# Substitutions in a nanobody against a bacterial virulence factor domain-containing protein

The target was a bacterial virulence factor domain-containing protein: MTSRQGRSRNRRSRSELVVIYWRDIPAQVTARFGEEKMAVTLHRRFQAAIDRAAMVAGKKTYDEYISEWRRTSRPCQGNVEEEARRAAARLEQEYPSDRVRAIASNGGFEESASEEGTS

The starting nanobody, numbered sequentially like the target, was: QVQLQESGGGLVQAGGSLRLSCAASGSILSIDYMGWYRQAPGKEREFVATIRNPRLAFYADSVKGRFTISRDNAKNTVYLQMNSLKPEDTAVYYCAVIPPGALSGRVLEVYWGQGTQVTVSS

All structures and binding outcomes described here were computed, not measured.

## Design 1: F58V/P100A/L103D

Given F58V/P100A/L103D, the binder was predicted to bind worse than the starting design. Its F58, in CDR2, had rested against target K60, T61, Y62 and Y65. In CDR3, P100 had met target W69, and L103 had met Y62 and I66. The variant could not be placed reliably, but shrinking two side chains and bringing a charge to this largely aromatic surface may have weakened the packing. The starting design was kept.

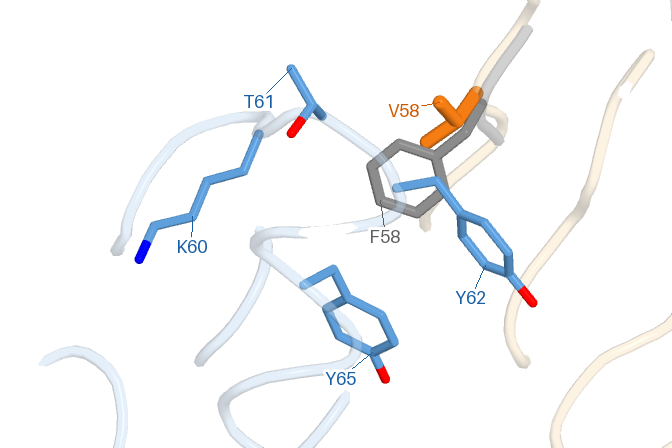
F58V laid onto the earlier pose near target K60, T61, Y62 and Y65, with the old side chain gray, the new one orange and target residues blue. In every panel, a dashed line is a polar contact in that particular model; the text follows the consensus of the predictions, so the two can differ.

## Design 2: Y33W/R52N/I98F

The binder bearing Y33W/R52N/I98F engaged the target less tightly in the model than the starting design did. In CDR1, Y33 had packed against and hydrogen-bonded to target Y65. In CDR2, R52 had lain along target Q47 and formed a salt bridge with D51, while I98 in CDR3 only grazed target Y62. The new contacts were uncertain, though losing the hydroxyl and the positive charge could have cost both polar interactions.

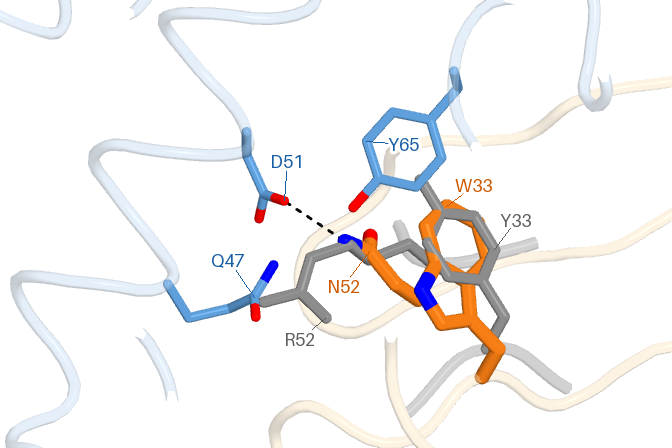
R52N and Y33W with target Q47, D51 and Y65.

## Design 3: F58I/G101S

The binder with F58I/G101S was predicted to underperform the starting design. Isoleucine kept binder position 58 hydrophobic but lacked the flat ring that had lain against target K60, T61, Y62 and Y65. G101 in CDR3 had merely brushed target W69. No dependable pose emerged, so the missing ring was a plausible cause that could not be separated from the loss of a flexible glycine.

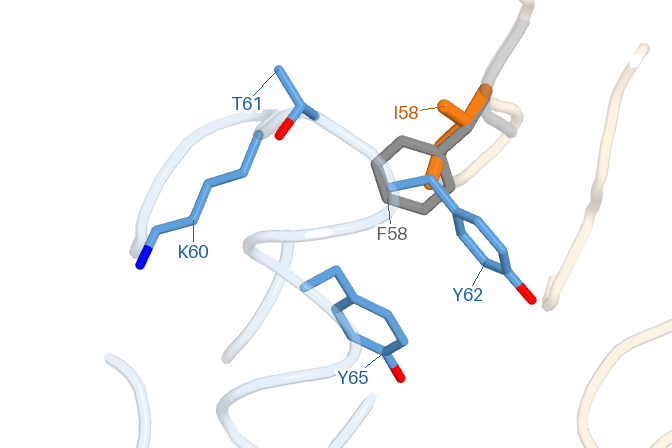
F58I laid onto the earlier pose beside target K60, T61, Y62 and Y65.

## Design 4: S30V/G105R

Placed in the starting design, S30V/G105R seemed unfavorable to predicted binding. Binder S30, in CDR1, had made only glancing contact with target T41 and Q47, and G105, in CDR3, had no lasting partner. These sparse contacts did not explain the result, and the variant's position was unresolved.

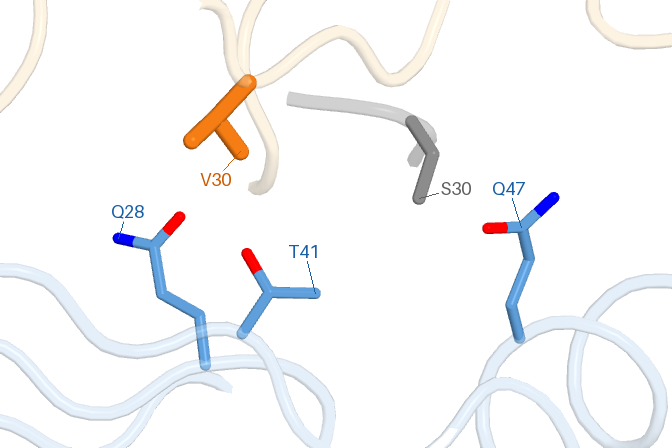
S30V laid onto the earlier pose near target Q28, T41 and Q47.

## Design 5: R52T/L103F

The R52T/L103F variant probably bound better than the starting design, according to the prediction. Threonine at binder position 52 gave up the salt bridge to target D51 and only skimmed Q47, D51 and Y65. Binder F103 kept the leucine's contacts with target Y62 and I66 and also reached W69.

Elsewhere, binder I31, Y33 and S104 gained packing on target T41, W69 and R70, respectively, while binder R55 left target M55. A broader ring among the target's aromatic residues may have outweighed the lost salt bridge, although neither substitution was tested alone. Both were carried forward in the best design so far.

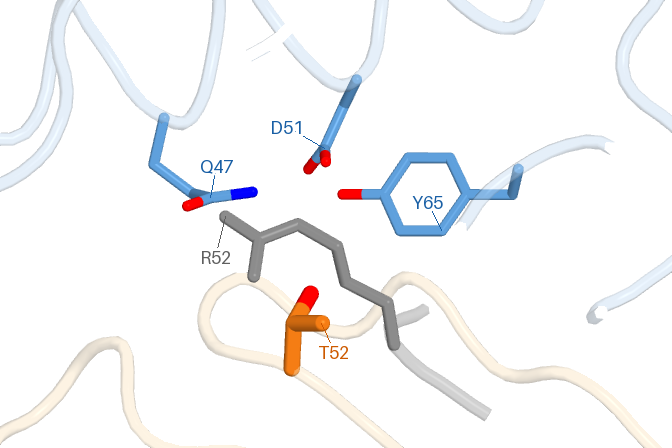
R52T with target Q47, D51 and Y65.

## Design 6: Y33R/T52R

With Y33R/T52R, predicted affinity fell far below that of the best design so far. Binder Y33 had by then packed against and hydrogen-bonded to both Y65 and W69 of the target, a role that a flexible, charged arginine probably filled poorly. T52R restored the starting residue, but without a trustworthy pose there was no telling whether its salt bridge returned.

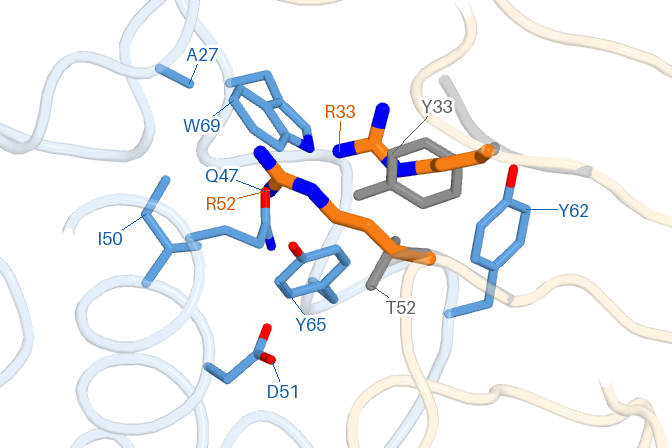
Y33R and T52R laid onto the earlier pose near target Q47, D51, Y65 and W69.

## Design 7: T50P/P100E

Once given T50P/P100E, the binder was expected to bind far worse than the best design so far. Its T50, in CDR2, had packed against target Y62, and its P100 against target W69. The variant had no reliable placement. Proline at 50 removed a backbone hydrogen-bond donor and may have distorted the chain, while glutamate at 100 replaced a rigid ring suited to a tryptophan surface with a mobile charge.

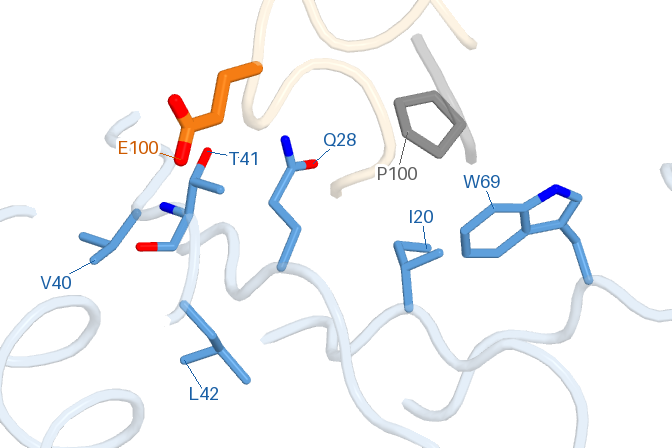
P100E laid onto the earlier pose near target I20, Q28 and W69.

## Design 8: I31W/F58S

The binder bearing I31W/F58S was modelled as engaging the target far less tightly than the best design so far. In CDR1, I31 had fitted against the target strand residues A27, Q28 and T41, where tryptophan may have been too bulky. Serine at binder position 58 offered little to replace the ring against target Y62 and Y65. Neither explanation could be checked against a credible pose.

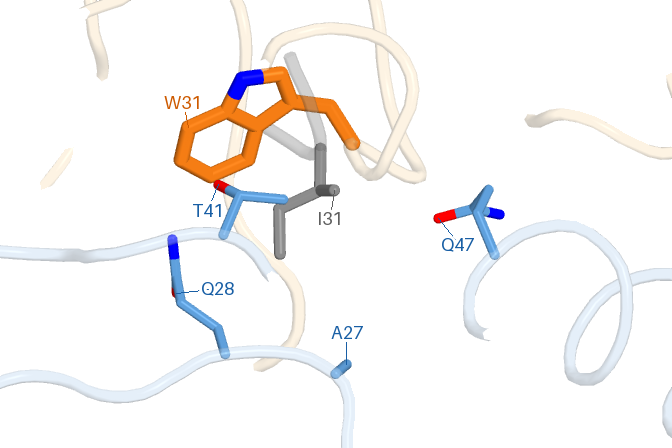
I31W with target A27, Q28, T41 and Q47.

## Design 9: L56I/P100R

The binder with L56I/P100R fell well short of the best design so far in predicted binding. Its L56, in CDR2, had lain against target D51 and Y65, and isoleucine moved the side-chain branch toward the backbone. The new contacts were undetermined. Since both charges at binder position 100 had now accompanied large losses, removing proline from target W69 was a likelier common cause than the sign of the charge.

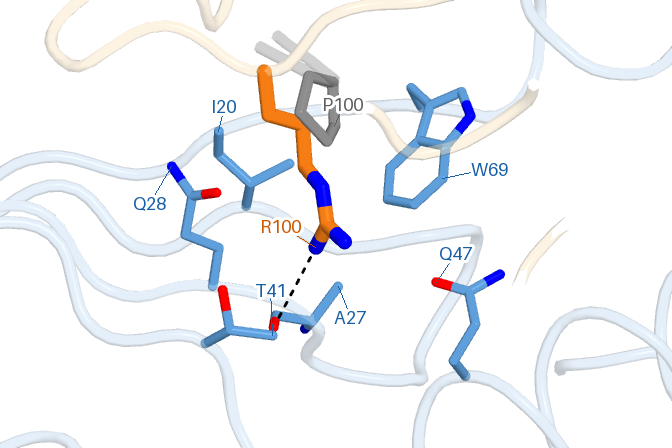
P100R with target I20, Q28, T41 and W69.

## Design 10: I31Y/T52G

In the best design so far, I31Y/T52G appeared strongly unfavorable to computed binding. A large aromatic residue again replaced binder I31 beside target A27, Q28 and T41, and may again have crowded the site. Glycine removed the binder side chain that had brushed target D51 and could have loosened CDR2. The model settled on no clear arrangement.

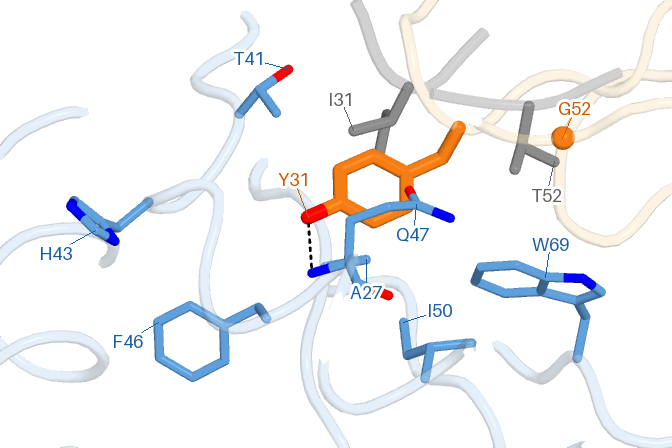
I31Y and T52G with target A27, T41, Q47 and W69.

## Design 11: L29W/L56A/F58P

The L29W/L56A/F58P variant was predicted to bind far worse than the best design so far. Binder L29, in CDR1, had only grazed target Q28, A39 and T41, whereas L56 and F58 had both packed against target Y65 and residues near it. Alanine and proline probably removed much of this CDR2 surface, though the variant could not be positioned with confidence.

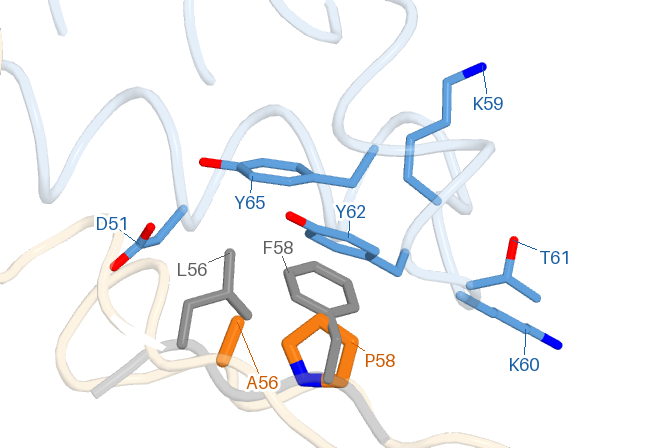
F58P and L56A laid onto the earlier pose near target D51, K60, Y62 and Y65.

## Design 12: S30K/I31K/F103I

For S30K/I31K/F103I, computed affinity was down on the best design so far. Binder S30 had lightly touched target T41, I31 had packed against target A27, Q28 and T41, and F103 had spanned target Y62, I66 and W69. With no secure pose, the causes remained inferences: lysine is costly to strip of water at a packed site, and isoleucine lacks the reach of a phenyl ring.

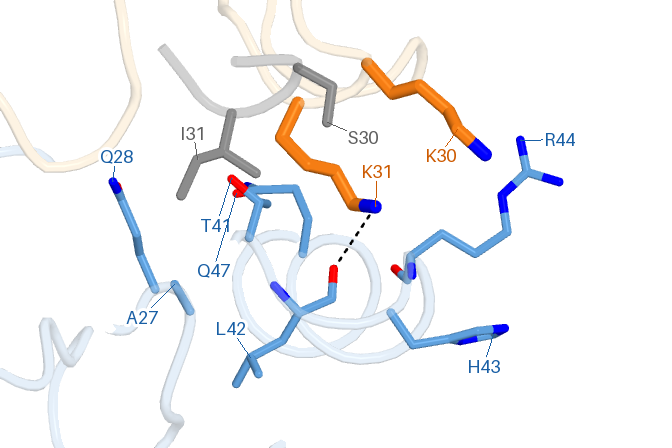
I31K and S30K with target A27, Q28, T41 and R44.

## Design 13: N53V/L56I/F58L

Given N53V/L56I/F58L, the binder was expected to bind far worse than the best design so far. All the substitutions lay in CDR2, where N53 had skimmed target Q47, L56 had met target D51 and Y65, and F58 had covered target K60, T61, Y62 and Y65. The new geometry was uncertain. Even leucine at 58 accompanied a loss, suggesting that this site needed aromatic shape as well as hydrophobicity.

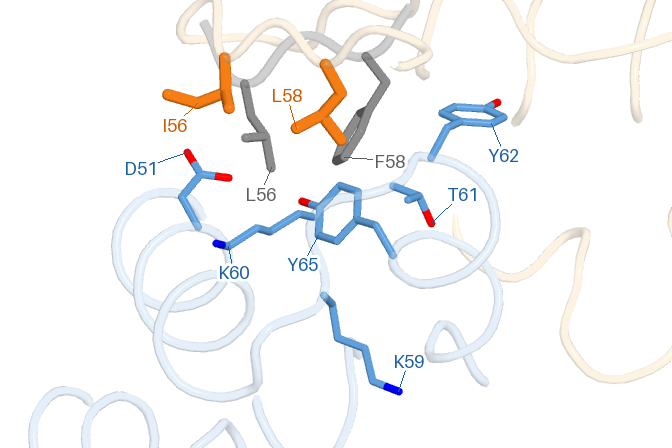
F58L and L56I with target D51, K60, T61, Y62 and Y65.

## Design 14: P54L/S104A

The binder with P54L/S104A was predicted to outbind the best design so far. In CDR2, P54 had packed against target Q47 and D51, whereas leucine lay on the helical residues Q47 and A48. In CDR3, S104 had met target R70 and R71, whereas alanine met W69 and R70.

Binder framework residue Y37 gained a hydrogen bond to target Y62, and binder T52 and V107 gained packing on target D51 and T30, respectively. The new nonpolar side chains may have suited target A48 and W69, but their separate effects were unknown. Both were carried forward.

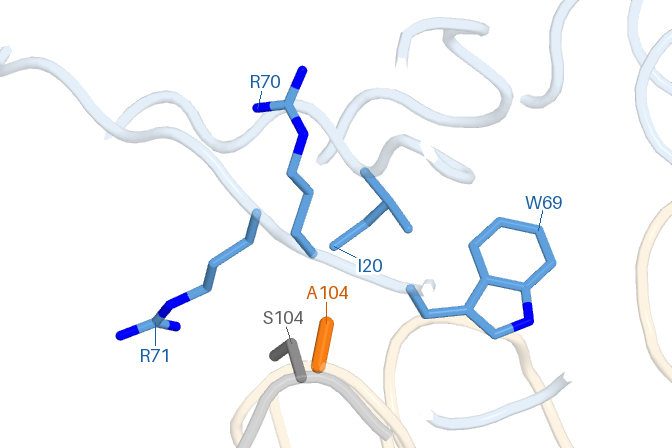
S104A with target I20, W69, R70 and R71.

## Design 15: L29S/G101D/V107L

Added to the best design so far, L29S/G101D/V107L seemed strongly favorable to predicted binding. Serine at binder position 29 exchanged the leucine's faint contacts for a hydrogen bond to target T41. In CDR3, V107 had packed against target T30 and R71. The longer leucine covered V18, T30 and R32 on the target's strands and kept the backbone hydrogen bond to K37. Binder D101 only brushed target I20, Q28 and T30, leaving its role unclear.

Binder I31 gained packing on target Q28, N53 a hydrogen bond to target R44, and A104 a backbone hydrogen bond to target R71, while Y37 lost its bond to target Y62. Better polar pairing and fuller coverage of the strands may both have contributed. All three substitutions were carried forward.

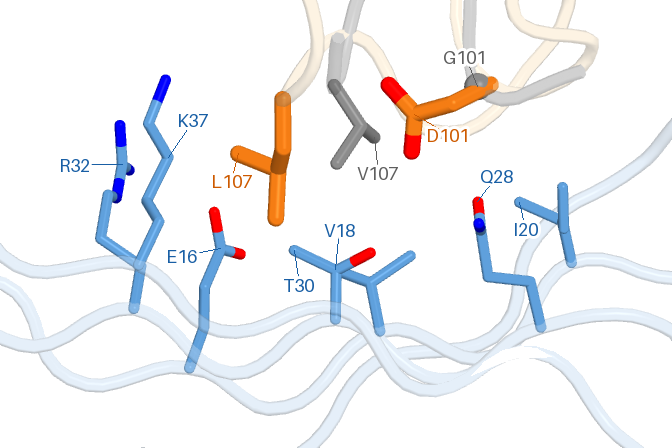
V107L and G101D with target V18, I20, Q28, T30, R32 and K37.

## Design 16: I31L/V110Y

With I31L/V110Y, predicted affinity dropped sharply from that of the best design so far. Leucine at binder position 31 kept contact with target A27, T41 and Q47 but lost Q28. In CDR3, V110 had lacked a steady partner, and tyrosine scarcely reached target Y62.

Hydrogen bonds from binder S29, Y33 and N53 to target T41, W69 and R44, respectively, disappeared, and binder R106 came close to the similarly charged target R71. These costs apparently exceeded the value of new packing by binder L56 on target M55 and binder D101 on target I20.

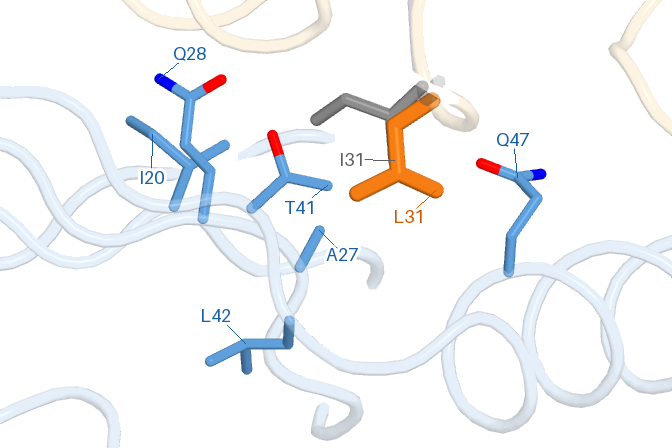
I31L with target A27, Q28, T41 and Q47.

## Design 17: R55G/L108F

The R55G/L108F variant was predicted to bind about as well as the best design so far. Binder R55 had held no stable contact, and glycine only grazed target D51. In CDR3, F108 added target T30 and K37 to the leucine's contact with A39, while binder T52 gained packing on target Y65.

However, binder N53 and A104 lost their hydrogen bonds to target R44 and R71, and binder L107 left target R32. Gains and losses seemed to cancel, and the substitutions were not kept.

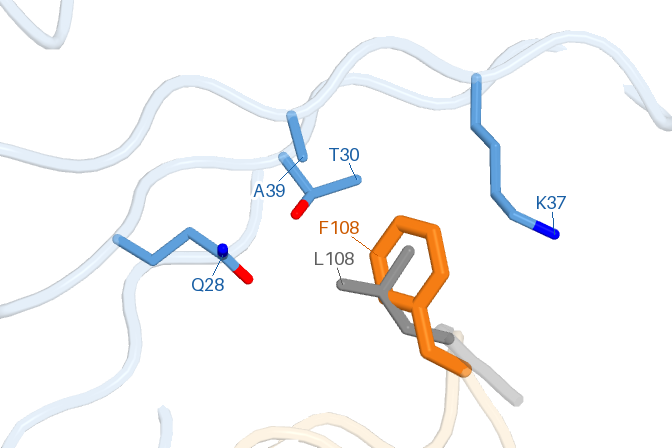
L108F with target Q28, T30, K37 and A39.

## Design 18: I31L/L108F

The binder bearing I31L/L108F engaged the target less tightly in the model than the best design so far. Binder F108 again spread over target T30, K37 and A39, L31 again missed target Q28, and A104 lost its backbone hydrogen bond to target R71. Because L108F had appeared in a neutral design and I31L in a much poorer one, I31L was the likelier cause. Isoleucine's branch near the backbone may have fitted this site more closely.

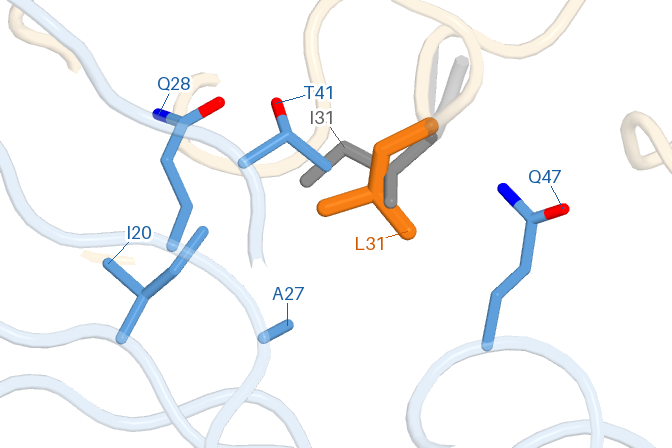
I31L with target I20, A27, Q28, T41 and Q47.

## The final design: L29S/R52T/P54L/G101D/L103F/S104A/V107L

Design 15 was the best overall, with a confidently modelled interface and far better predicted binding than the starting nanobody.

Its sequence was: QVQLQESGGGLVQAGGSLRLSCAASGSISSIDYMGWYRQAPGKEREFVATITNLRLAFYADSVKGRFTISRDNAKNTVYLQMNSLKPEDTAVYYCAVIPPDAFAGRLLEVYWGQGTQVTVSS

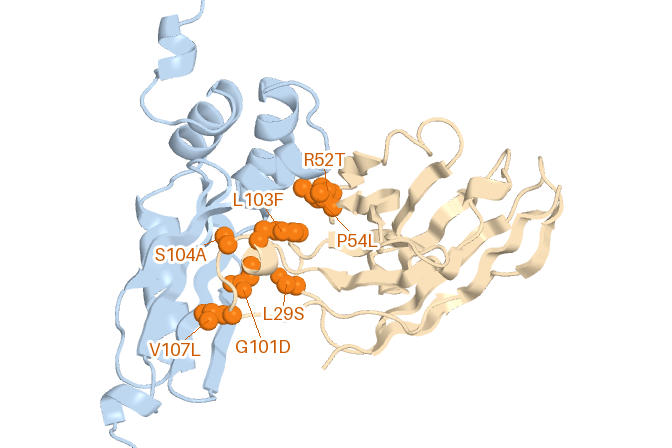
The final complex, with the target pale blue, the binder pale orange and the side chains that differ from the start as orange spheres.

## What the predictions favored

The predictions favored rings against the target's Y62, Y65, I66 and W69. These came from binder Y33, which also supplied hydrogen bonds, and from F58, P100 and F103, supported by framework F47 and by T50. Against the target's strands they favored aliphatic side chains of particular shapes: isoleucine at binder position 31, alanine at 104 and leucine at 107, the last two also bonding through the backbone. Leucine sufficed at 108.

Small polar residues at binder positions 29, 52 and 53 provided hydrogen bonds to target T41, D51 and R44, while leucines at 54 and 56 packed along the target's helix. The starting salt bridge was dispensable, at least alongside L103F.

The predictions disfavored designs that replaced binder I31, Y33, F58 or P100, even with close relatives, or that put charges at the hydrophobic packing sites. Added packing brought no predicted gain when several hydrogen bonds were lost with it. Because every substitution came with others, these preferences were firmer for the combinations than for any single residue.